The starting design is a 67-residue minibinder set against a GAF domain-containing protein from Cyanophyceae. Nothing here was measured: every structure and every effect on binding is a computed prediction.

Target: MVNSVSTDISMPHPDFAAALSCVCQAINWDYGEVWIPNPETTLLELSPFWYCHPNRSSDRLDALEKFRACSEQFVLSIDQGLPGRIWRSRQPEWVNDVATQPEDYFLRNQIAKAFNVKAGFGFPVVYDQASIGILVFFTDYACEEDHCLVQVAIAAATTYRA

Starting design: MAIIIIRIRFSPELNKWILRVYLLKESGEEELLFAYVFKRNPTDRIVNAFHEVGQVHDPNARLRVER

Predicted structure:
């Protein structure tokens, strides 16, 4: 058996709250959340970290809070849904409109439809070659993948400590 | 007037809570709209948010919850 030379003495405590706020503000998207992988159980749990862009109407913020409420207590398997696929692939992924996807592609499709959650994408936060969080962002309009926007988001999430 | 029925049941097989949302039509016919599986018993706040999700299918439907 090949011994891994990576030593997980102590994972840094990533500031997910700062990462979410930096990304949402940098790309002007509505909402961000973090999923925490557990490789021992192969489960992905929605963490308590989430963010709504503050420069939105009260009706929009109310809708996003309800989207969050419906999302709480979700647990995904690896490769399940958008966050689960990102955990498997370790690559960013974009969905033009999550509300129009079948449930097995985006489990929260009905919730997204109700609260006007449309384009979405995410990417992993990696430490010592392991994903320690899967960040997922949504906005209120459908759009095709913007690779530059994704790179801005990744940069914003990784430079918040500077 | 149509009614949105939300049924919440614990599944021992899954060790999870199942929330099912139905549209009960005036004819008496029930149509399953969608279902979600939860780690814990959904709170009243969560159930009320799912009433709004169900109203996508009939905006004026009243809510009935069966636990």
């Amino acid at each position: 058996m090949v011994n891994s030379v990576s030593t997980d003495i102590s994972m840094p405590h990533p500031d997910f709250a700062a990462a979410l706020s930096c990304v949402c503000q940098a790309i002007n998207w509505d909402y961000g959340e973090v999923w925490i992988p557990n490789p021992e159980t192969t489960l992905l749990e929605l963490s308590p970290f989430w963010y709504c862009h503050p420069n939105r109407s009260s009706d929009r913020l109310d809708a996003l809070e309800k989207f969050r409420a419906c999302s709480e207590q979700f647990v995904l398997s690896i490769d399940q849904g958008l966050p689960g696929r990102i955990w498997r692939s370790r690559q960013p992924e974009w969905v033009n409109d999550v509300a129009t996807q079948p449930e097995d592609y985006f489990l929260r499709n009905q919730i997204a439809k109700a609260f006007n959650v449309k384009a979405g994408f995410g990417f992993p936060v990696v430490y010592d070659q392991a994903s320690i969080g899967i960040l997922v962002f949504f906005t209120d309009y459908a759009c095709e993948e913007d690779h530059c926007l994704v790179q801005v988001a990744i940069a914003a999430a990784t430079t918040y400590r500077a | 007037m149509a009614i949105i029925i939300i049924r919440i049941r614990f599944s021992p097989e899954l060790n999870k809570w199942i929330l099912r949302v139905y549209l009960l039509k005036e004819s008496g016919e029930e149509e399953l709209l969608f279902a979600y599986v939860f780690k814990r018993n959904p709170t009243d706040r969560i159930v009320n948010a799912f009433h709004e999700v169900g109203q996508v299918h009939d905006p004026n439907a009243r809510l009935r919850v069966e636990r």

The binder presents its third strand and its helix. On the strand, Phe34 rests on the target's Gln110, Tyr36 on Phe74 and Ile111, and Phe38 on Gln73 and Phe74. Along the helix, Phe50, Val53 and Val56 cover a mostly nonpolar target patch that includes Cys70, Ile111, Ala114 and Phe115. The binder's Lys39, Arg45 and Glu52 form salt bridges with the target's Glu45, Glu72 and Lys66, respectively. Each mutant is compared with the working design, the best one so far.

## F38S

Introduced into the starting design, F38S produces a large loss in predicted binding. Phe38 lies against the target's Gln73 and Phe74, whereas the serine mutant cannot be placed reliably. A small polar group probably leaves too much of that surface uncovered.

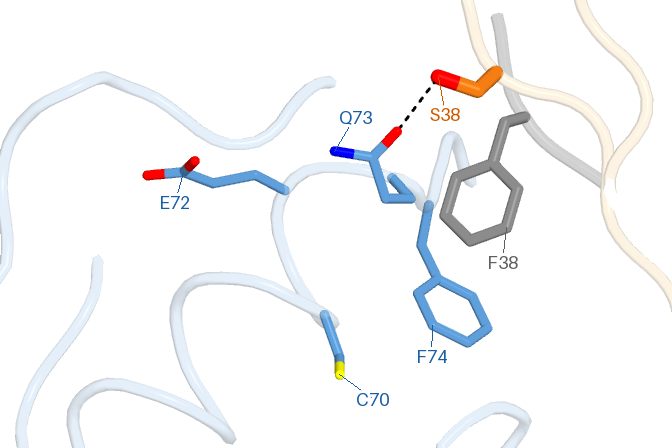
F38S near the target's Cys70, Glu72, Gln73 and Phe74, with the old side chain gray, the new one orange and target residues blue. Throughout, dashed lines are the polar contacts of just the one model drawn; the description keeps to bonds found in a majority of the models.

## R40K

I'd call R40K a loser for predicted binding. This loop arginine only grazes the target's Gln73, and lysine settles against it more closely while keeping the charge. The contacts do not explain the loss, and Arg40 stays.

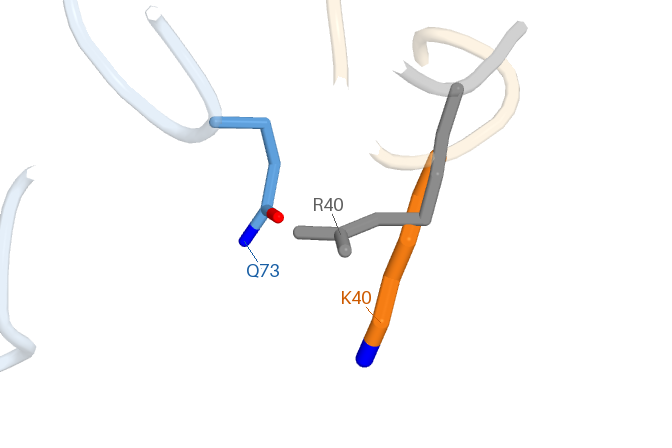
R40K beside the target's Gln73.

## F38W

Grafting F38W onto the working design improves its modelled grip. Tryptophan keeps the target's Gln73 and trades Phe74 for Cys70, while the binder's Lys39 leaves the target's Val75. The broader ring may help by reaching the target's helix. This becomes the working design.

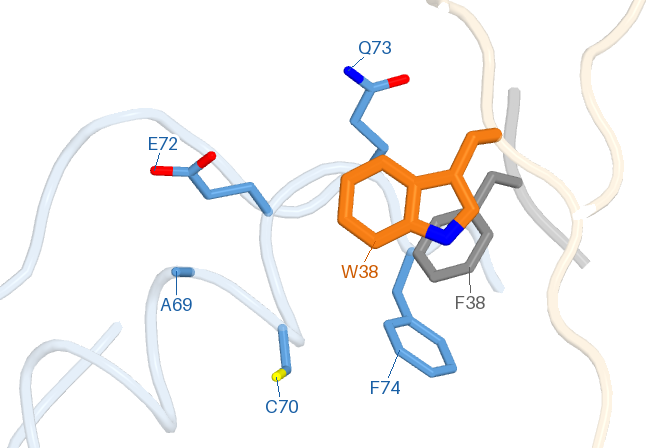
F38W with the target's Ala69, Cys70, Glu72, Gln73 and Phe74.

## Y36F

The predicted affinity of the Y36F mutant comes out far behind. The ring still meets the target's Phe74 and Ile111, but without a hydroxyl it loses the hydrogen bond to the backbone of Leu107. That bond likely anchors the strand, and Tyr36 is retained.

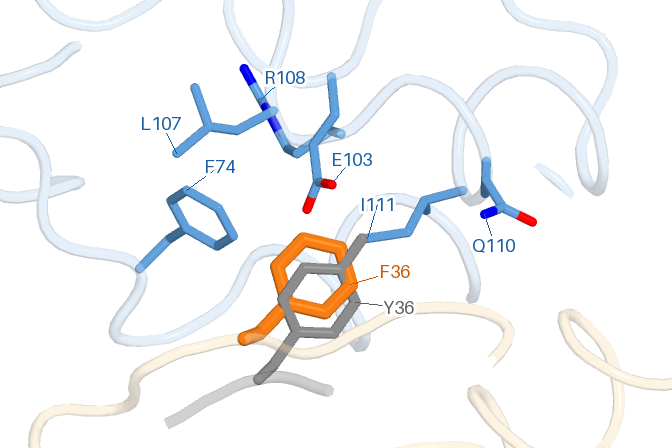
Y36F among the target's Phe74, Leu107, Gln110 and Ile111.

## A49L

The modelled interface after A49L is plausibly more stable. Alanine on the binder's helix scarcely reaches the target's Lys66, Cys70 and Phe115; leucine presses against the first two, apparently filling spare room. The binder's Lys39 also regains the target's Val75, and Arg45 switches its salt bridge from Glu72 to Glu65. Leu49 joins Trp38 in the working design.

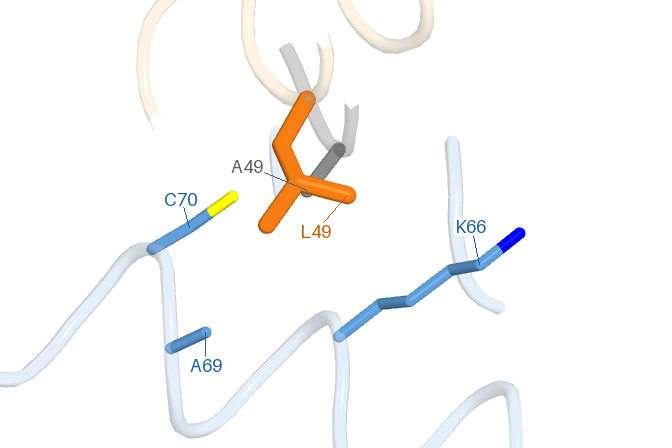
A49L facing the target's Lys66, Ala69 and Cys70.

## V53L

V53L produces a large loss in computed binding. Valine on the binder's helix nestles among the target's Gln110, Ile111, Ala114 and Phe115, but with leucine no dependable pose emerges. Leucine branches farther from the backbone, a shape this pocket may not accept. Val53 stays.

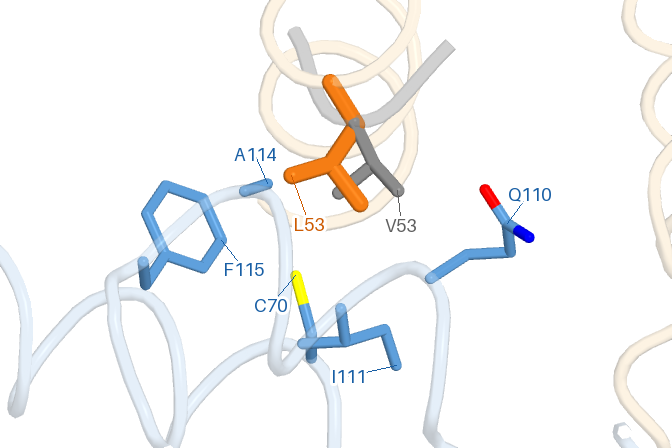
V53L laid onto the earlier design's pose, near the target's Gln110, Ile111, Ala114 and Phe115.

## Y36F with Leu49 present

I'd call Y36F a loser for predicted binding in this background too. Phenylalanine keeps the target's Phe74 but loses Ile111 and the Leu107 hydrogen bond. The binder's Lys16 now touches the target's Val75 and Ala35 makes a backbone hydrogen bond to Glu103, yet these apparently cannot replace the hydroxyl. Tyrosine remains.

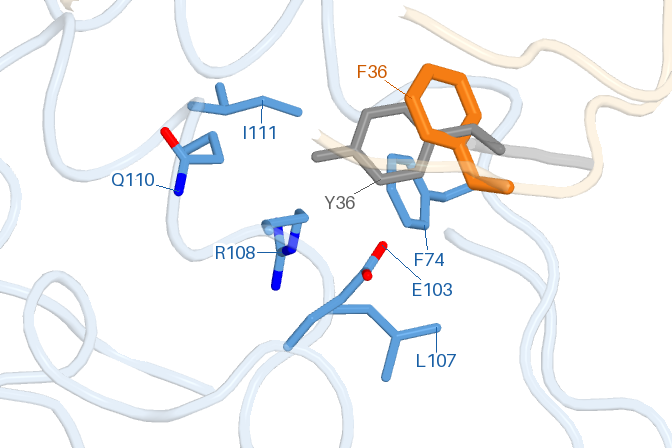
Y36F with the target's Phe74, Glu103, Leu107 and Ile111.

## F50W

Grafting on F50W loosens the predicted grip. The larger ring keeps the target's Cys70 and Ile111 and adds Phe74, and the binder's Ile46 gains Gln73. However, Tyr36 loses the target's Leu107 and Ile111, and Trp38 loses Cys70. Crowding among the binder's rings is a plausible cause, and Phe50 stays.

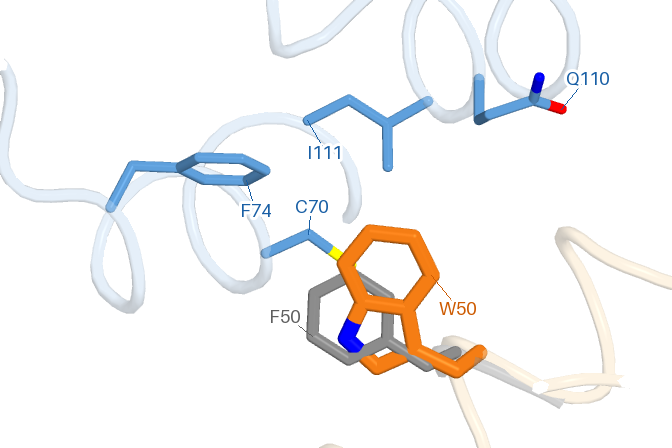
F50W against the target's Cys70, Phe74, Gln110 and Ile111.

## W38L/L49I

The computed affinity of W38L/L49I comes out far ahead. Leu38 holds the target's Gln73 and swaps Cys70 for Phe74, while Ile49 adds Phe115 to Lys66 and Cys70. The binder's Tyr36 leaves the target's Ile111 but gains packing on Glu103 and hydrogen bonds to Asn109 and the Gln110 backbone; His57 loses its bond to Gln110.

These aliphatic side chains may let strand and helix seat better together, though neither can be credited alone. Both enter the working design.

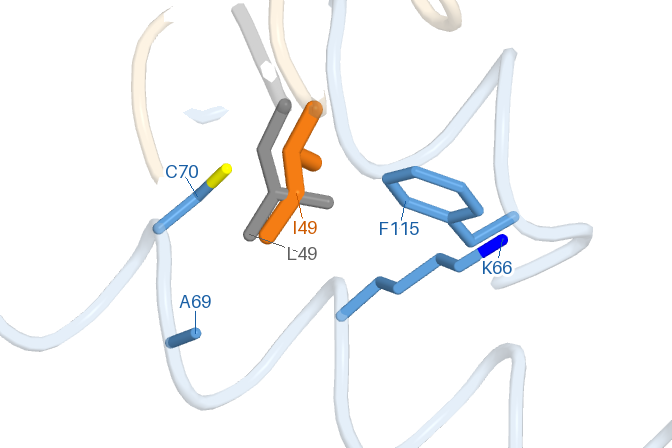
L49I beside the target's Lys66, Ala69, Cys70 and Phe115.

## K16L

After K16L, the modelled interface is plausibly as stable as before. Lysine on the binder's second strand just brushes the target's Val75, and leucine finds no lasting partner. The position seems peripheral, and the replacement is not kept.

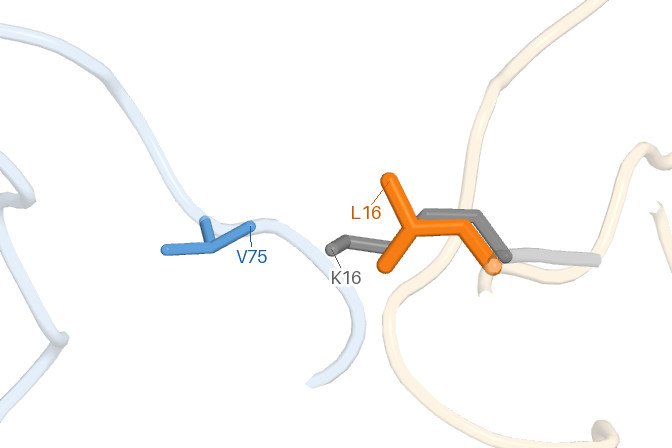
K16L near the target's Val75.

## R40V

R40V produces essentially no net change in predicted binding. Arg40 now donates a hydrogen bond to the target's Glu72 backbone, while valine merely skims Gln73. That bond seems dispensable, which leaves the earlier lysine result unexplained. Arg40 stays.

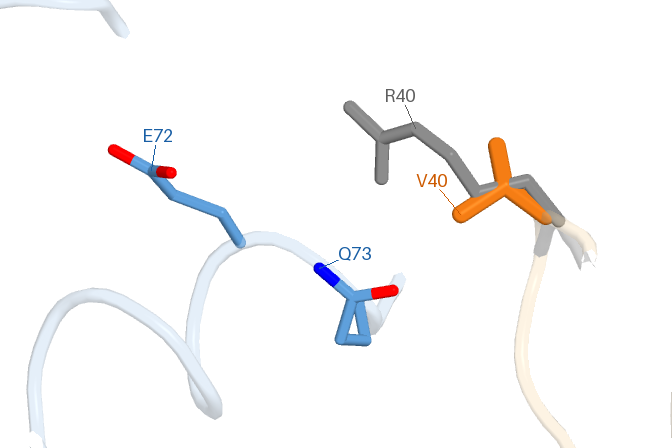
R40V with the target's Glu72 and Gln73.

## F34Q

I'd call F34Q neutral for predicted binding. Glutamine keeps the packing on the target's Gln110, adds Glu103, and hydrogen-bonds to Gln110 and the Leu107 backbone. The binder's His57 regains its Gln110 bond, but Tyr36 gives up the target's Glu103, Leu107 and Asn109. Gains and losses appear to cancel, so Phe34 remains.

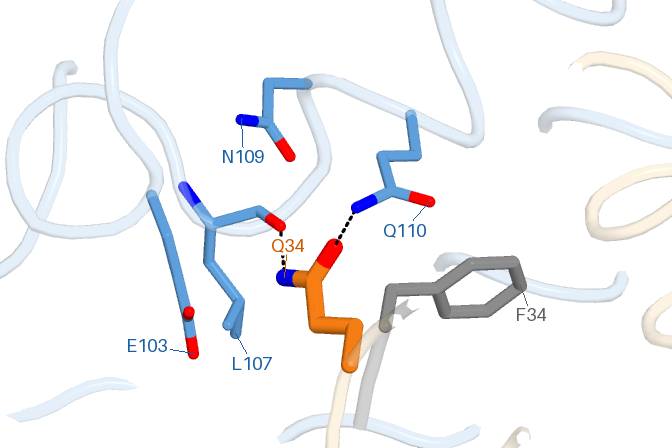
F34Q among the target's Glu103, Leu107, Asn109 and Gln110.

## Y36W/V56Y

Grafting on Y36W/V56Y greatly loosens the modelled grip. Trp36 lies on the target's Phe74, Gln110 and Ile111 but makes none of tyrosine's hydrogen bonds. Tyr56 adds the target's Lys113 to Ala114, while Arg40 loses its Glu72 bond and Phe50 leaves Ile111. The missing hydroxyl at position 36 is a likely cause, given Y36F, though Tyr56 may contribute. Neither is kept.

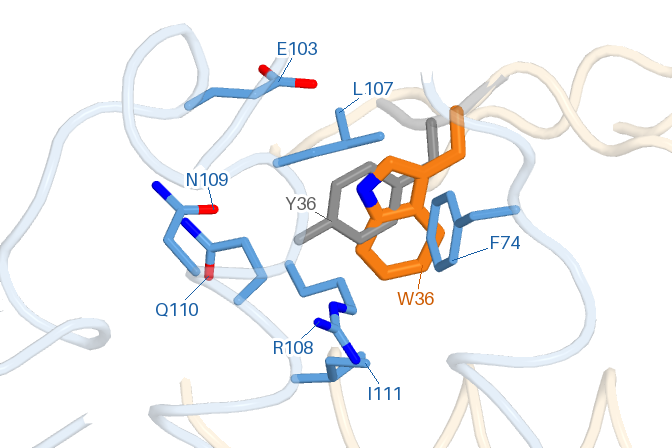
Y36W with the target's Phe74, Leu107, Asn109, Gln110 and Ile111.

## T43D/H57W

The predicted affinity of T43D/H57W comes out about even. Neither threonine nor aspartate at loop position 43 engages the target, and tryptophan, like histidine, only glances off the target's Gln110. Charge and bulk probably have little to act on here, and the pair is set aside.

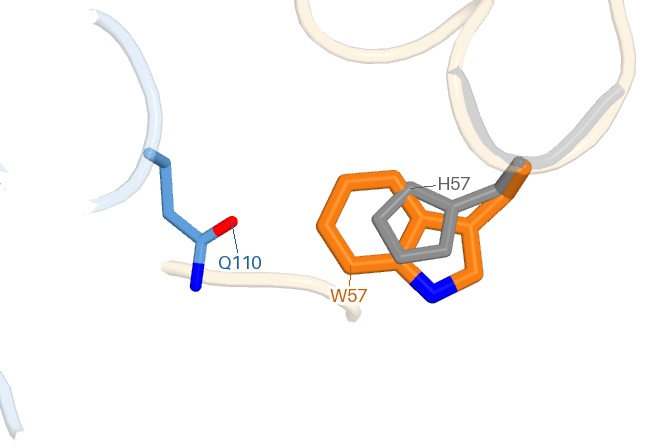
H57W near the target's Gln110.

## K39F/E52Y

The modelled interface after K39F/E52Y is plausibly far less stable. Lys39 rests on the target's Val75 and shares a backbone hydrogen bond with Gln73; Glu52 lies on Phe115 and forms a salt bridge with Lys66. The mutant has no trustworthy placement. Losing the charge pair could matter, as could accommodating either ring, and both original residues stay.

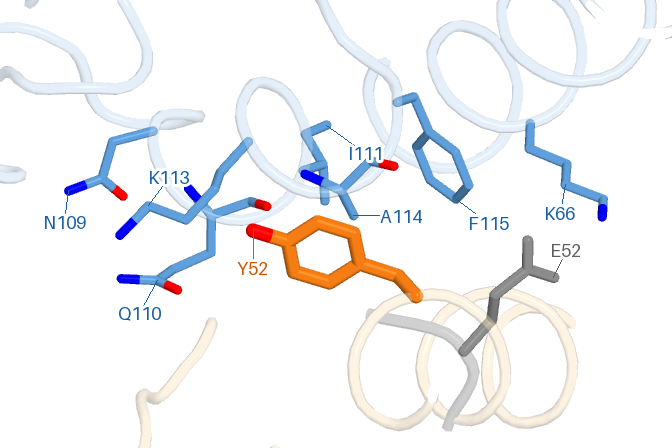
E52Y laid onto the earlier design's pose, near the target's Lys66, Ala114 and Phe115.

## V53I

V53I produces no appreciable change in computed binding. Isoleucine meets the target's Gln110, Ile111, Ala114 and Phe115 just as valine does, and the binder's Tyr36 regains Ile111. Unlike leucine, both branch at the beta carbon, which suggests that shape matters more than volume here. Val53 is retained.

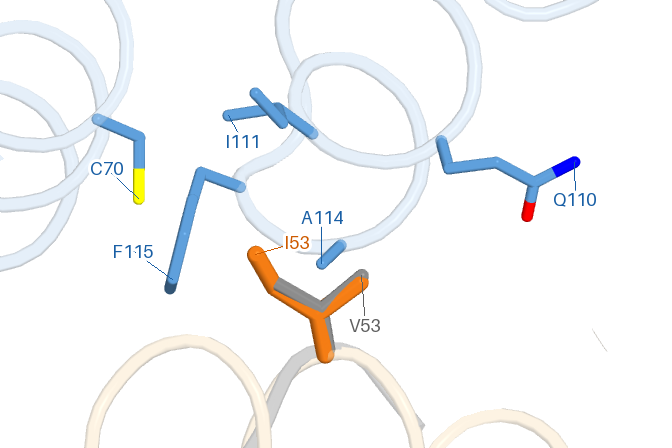
V53I among the target's Gln110, Ile111, Ala114 and Phe115.

## F34A/F50S

I'd call F34A/F50S a heavy loser for predicted binding. It removes the rings covering the target's Gln110, Cys70 and Ile111, and no convincing complex results. Since position 34 tolerates glutamine, I suspect the lost nonpolar bulk at 50, but the effects are not separated. Both phenylalanines stay.

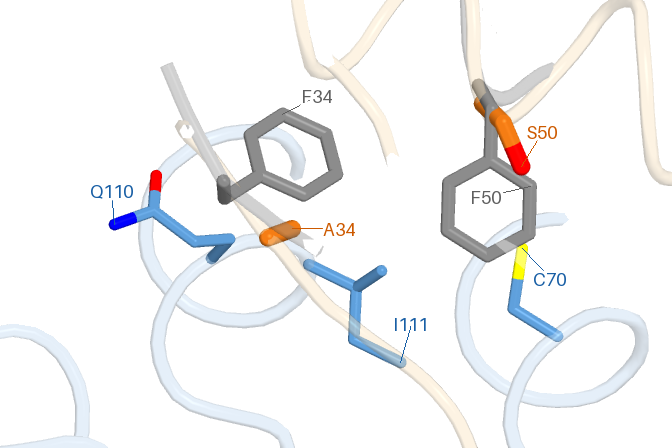
F34A/F50S with the target's Cys70, Gln110 and Ile111.

## F50W with Leu38 and Ile49 present

Grafting on F50W now leaves the predicted grip about unchanged. Tryptophan again adds the target's Phe74 to Cys70 and Ile111. The binder's Lys39 loses the target's Val75, but Tyr36 keeps its bonds, perhaps because Leu38 leaves more room than Trp38 did. With no gain, Phe50 remains.

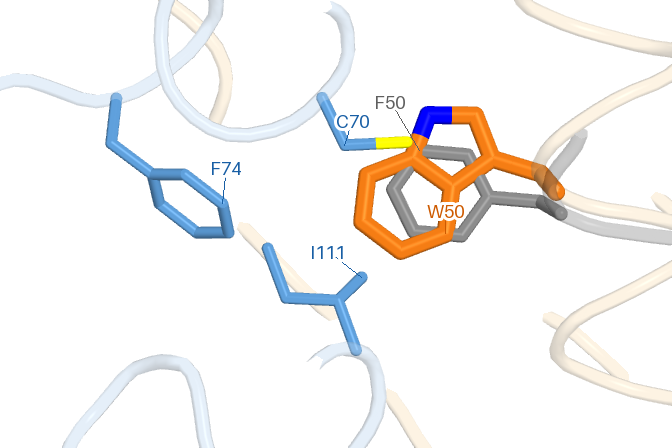
F50W against the target's Cys70, Phe74 and Ile111.

## F34Y/I49V

The computed affinity of F34Y/I49V comes out behind. Tyr34 still rests on the target's Gln110, and Val49 still meets Lys66, Cys70 and Phe115, so the contacts give no explanation. The smaller valine may fill its space less well, but either replacement could be responsible. Neither is kept.

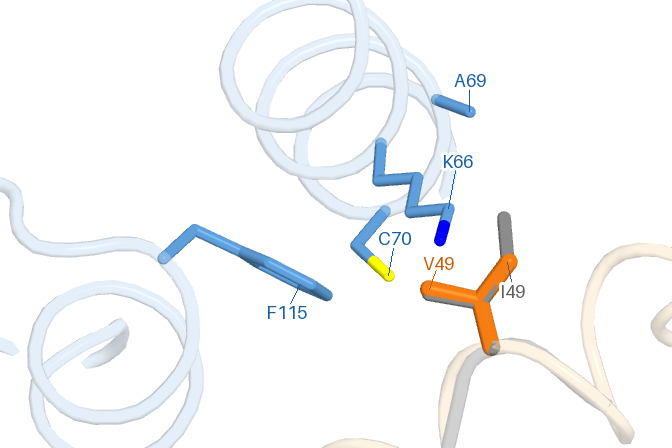
I49V facing the target's Lys66, Ala69, Cys70 and Phe115.

## The resulting design

The best design overall is the W38L/L49I mutant, which differs from the start by F38L/A49I. It is predicted to bind far better than the starting design, with a confidently modelled interface.

Final design: MAIIIIRIRFSPELNKWILRVYLLKESGEEELLFAYVLKRNPTDRIVNIFHEVGQVHDPNARLRVER

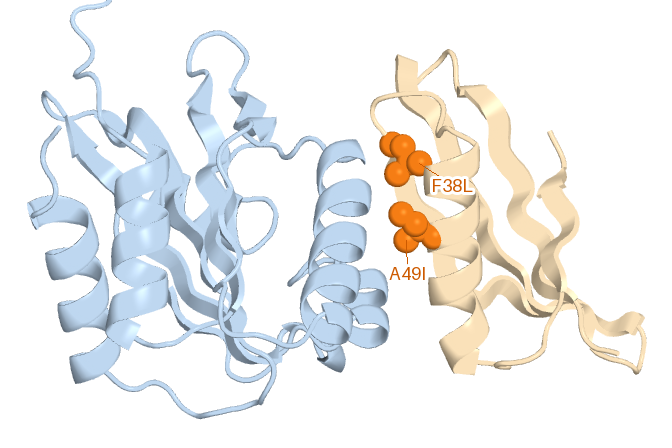
The whole final complex, with the target pale blue, the binder pale orange and side chains that differ from the start as orange spheres.

The predictions favor a binder that covers the target's nonpolar patch and anchors itself with hydrogen bonds alongside. They prefer tyrosine at binder position 36, with its ring on the target's Phe74 and its hydroxyl toward the Leu107 to Gln110 stretch. Positions 38 and 49 want substantial hydrophobic side chains, best as leucine and isoleucine together. Phenylalanine suits position 50, over the target's Cys70 and Ile111, and valine or isoleucine suits the pocket at 53. Lys39 and Glu52 are worth keeping, though they were only changed together, while positions 16, 43 and 57 look permissive.

The predictions argue against removing the Tyr36 hydroxyl, placing serine at 38, lysine at 40 or leucine at 53, and shrinking 34 and 50 together. Added bulk or new hydrogen bonds appear to bring no benefit when they displace those of Tyr36.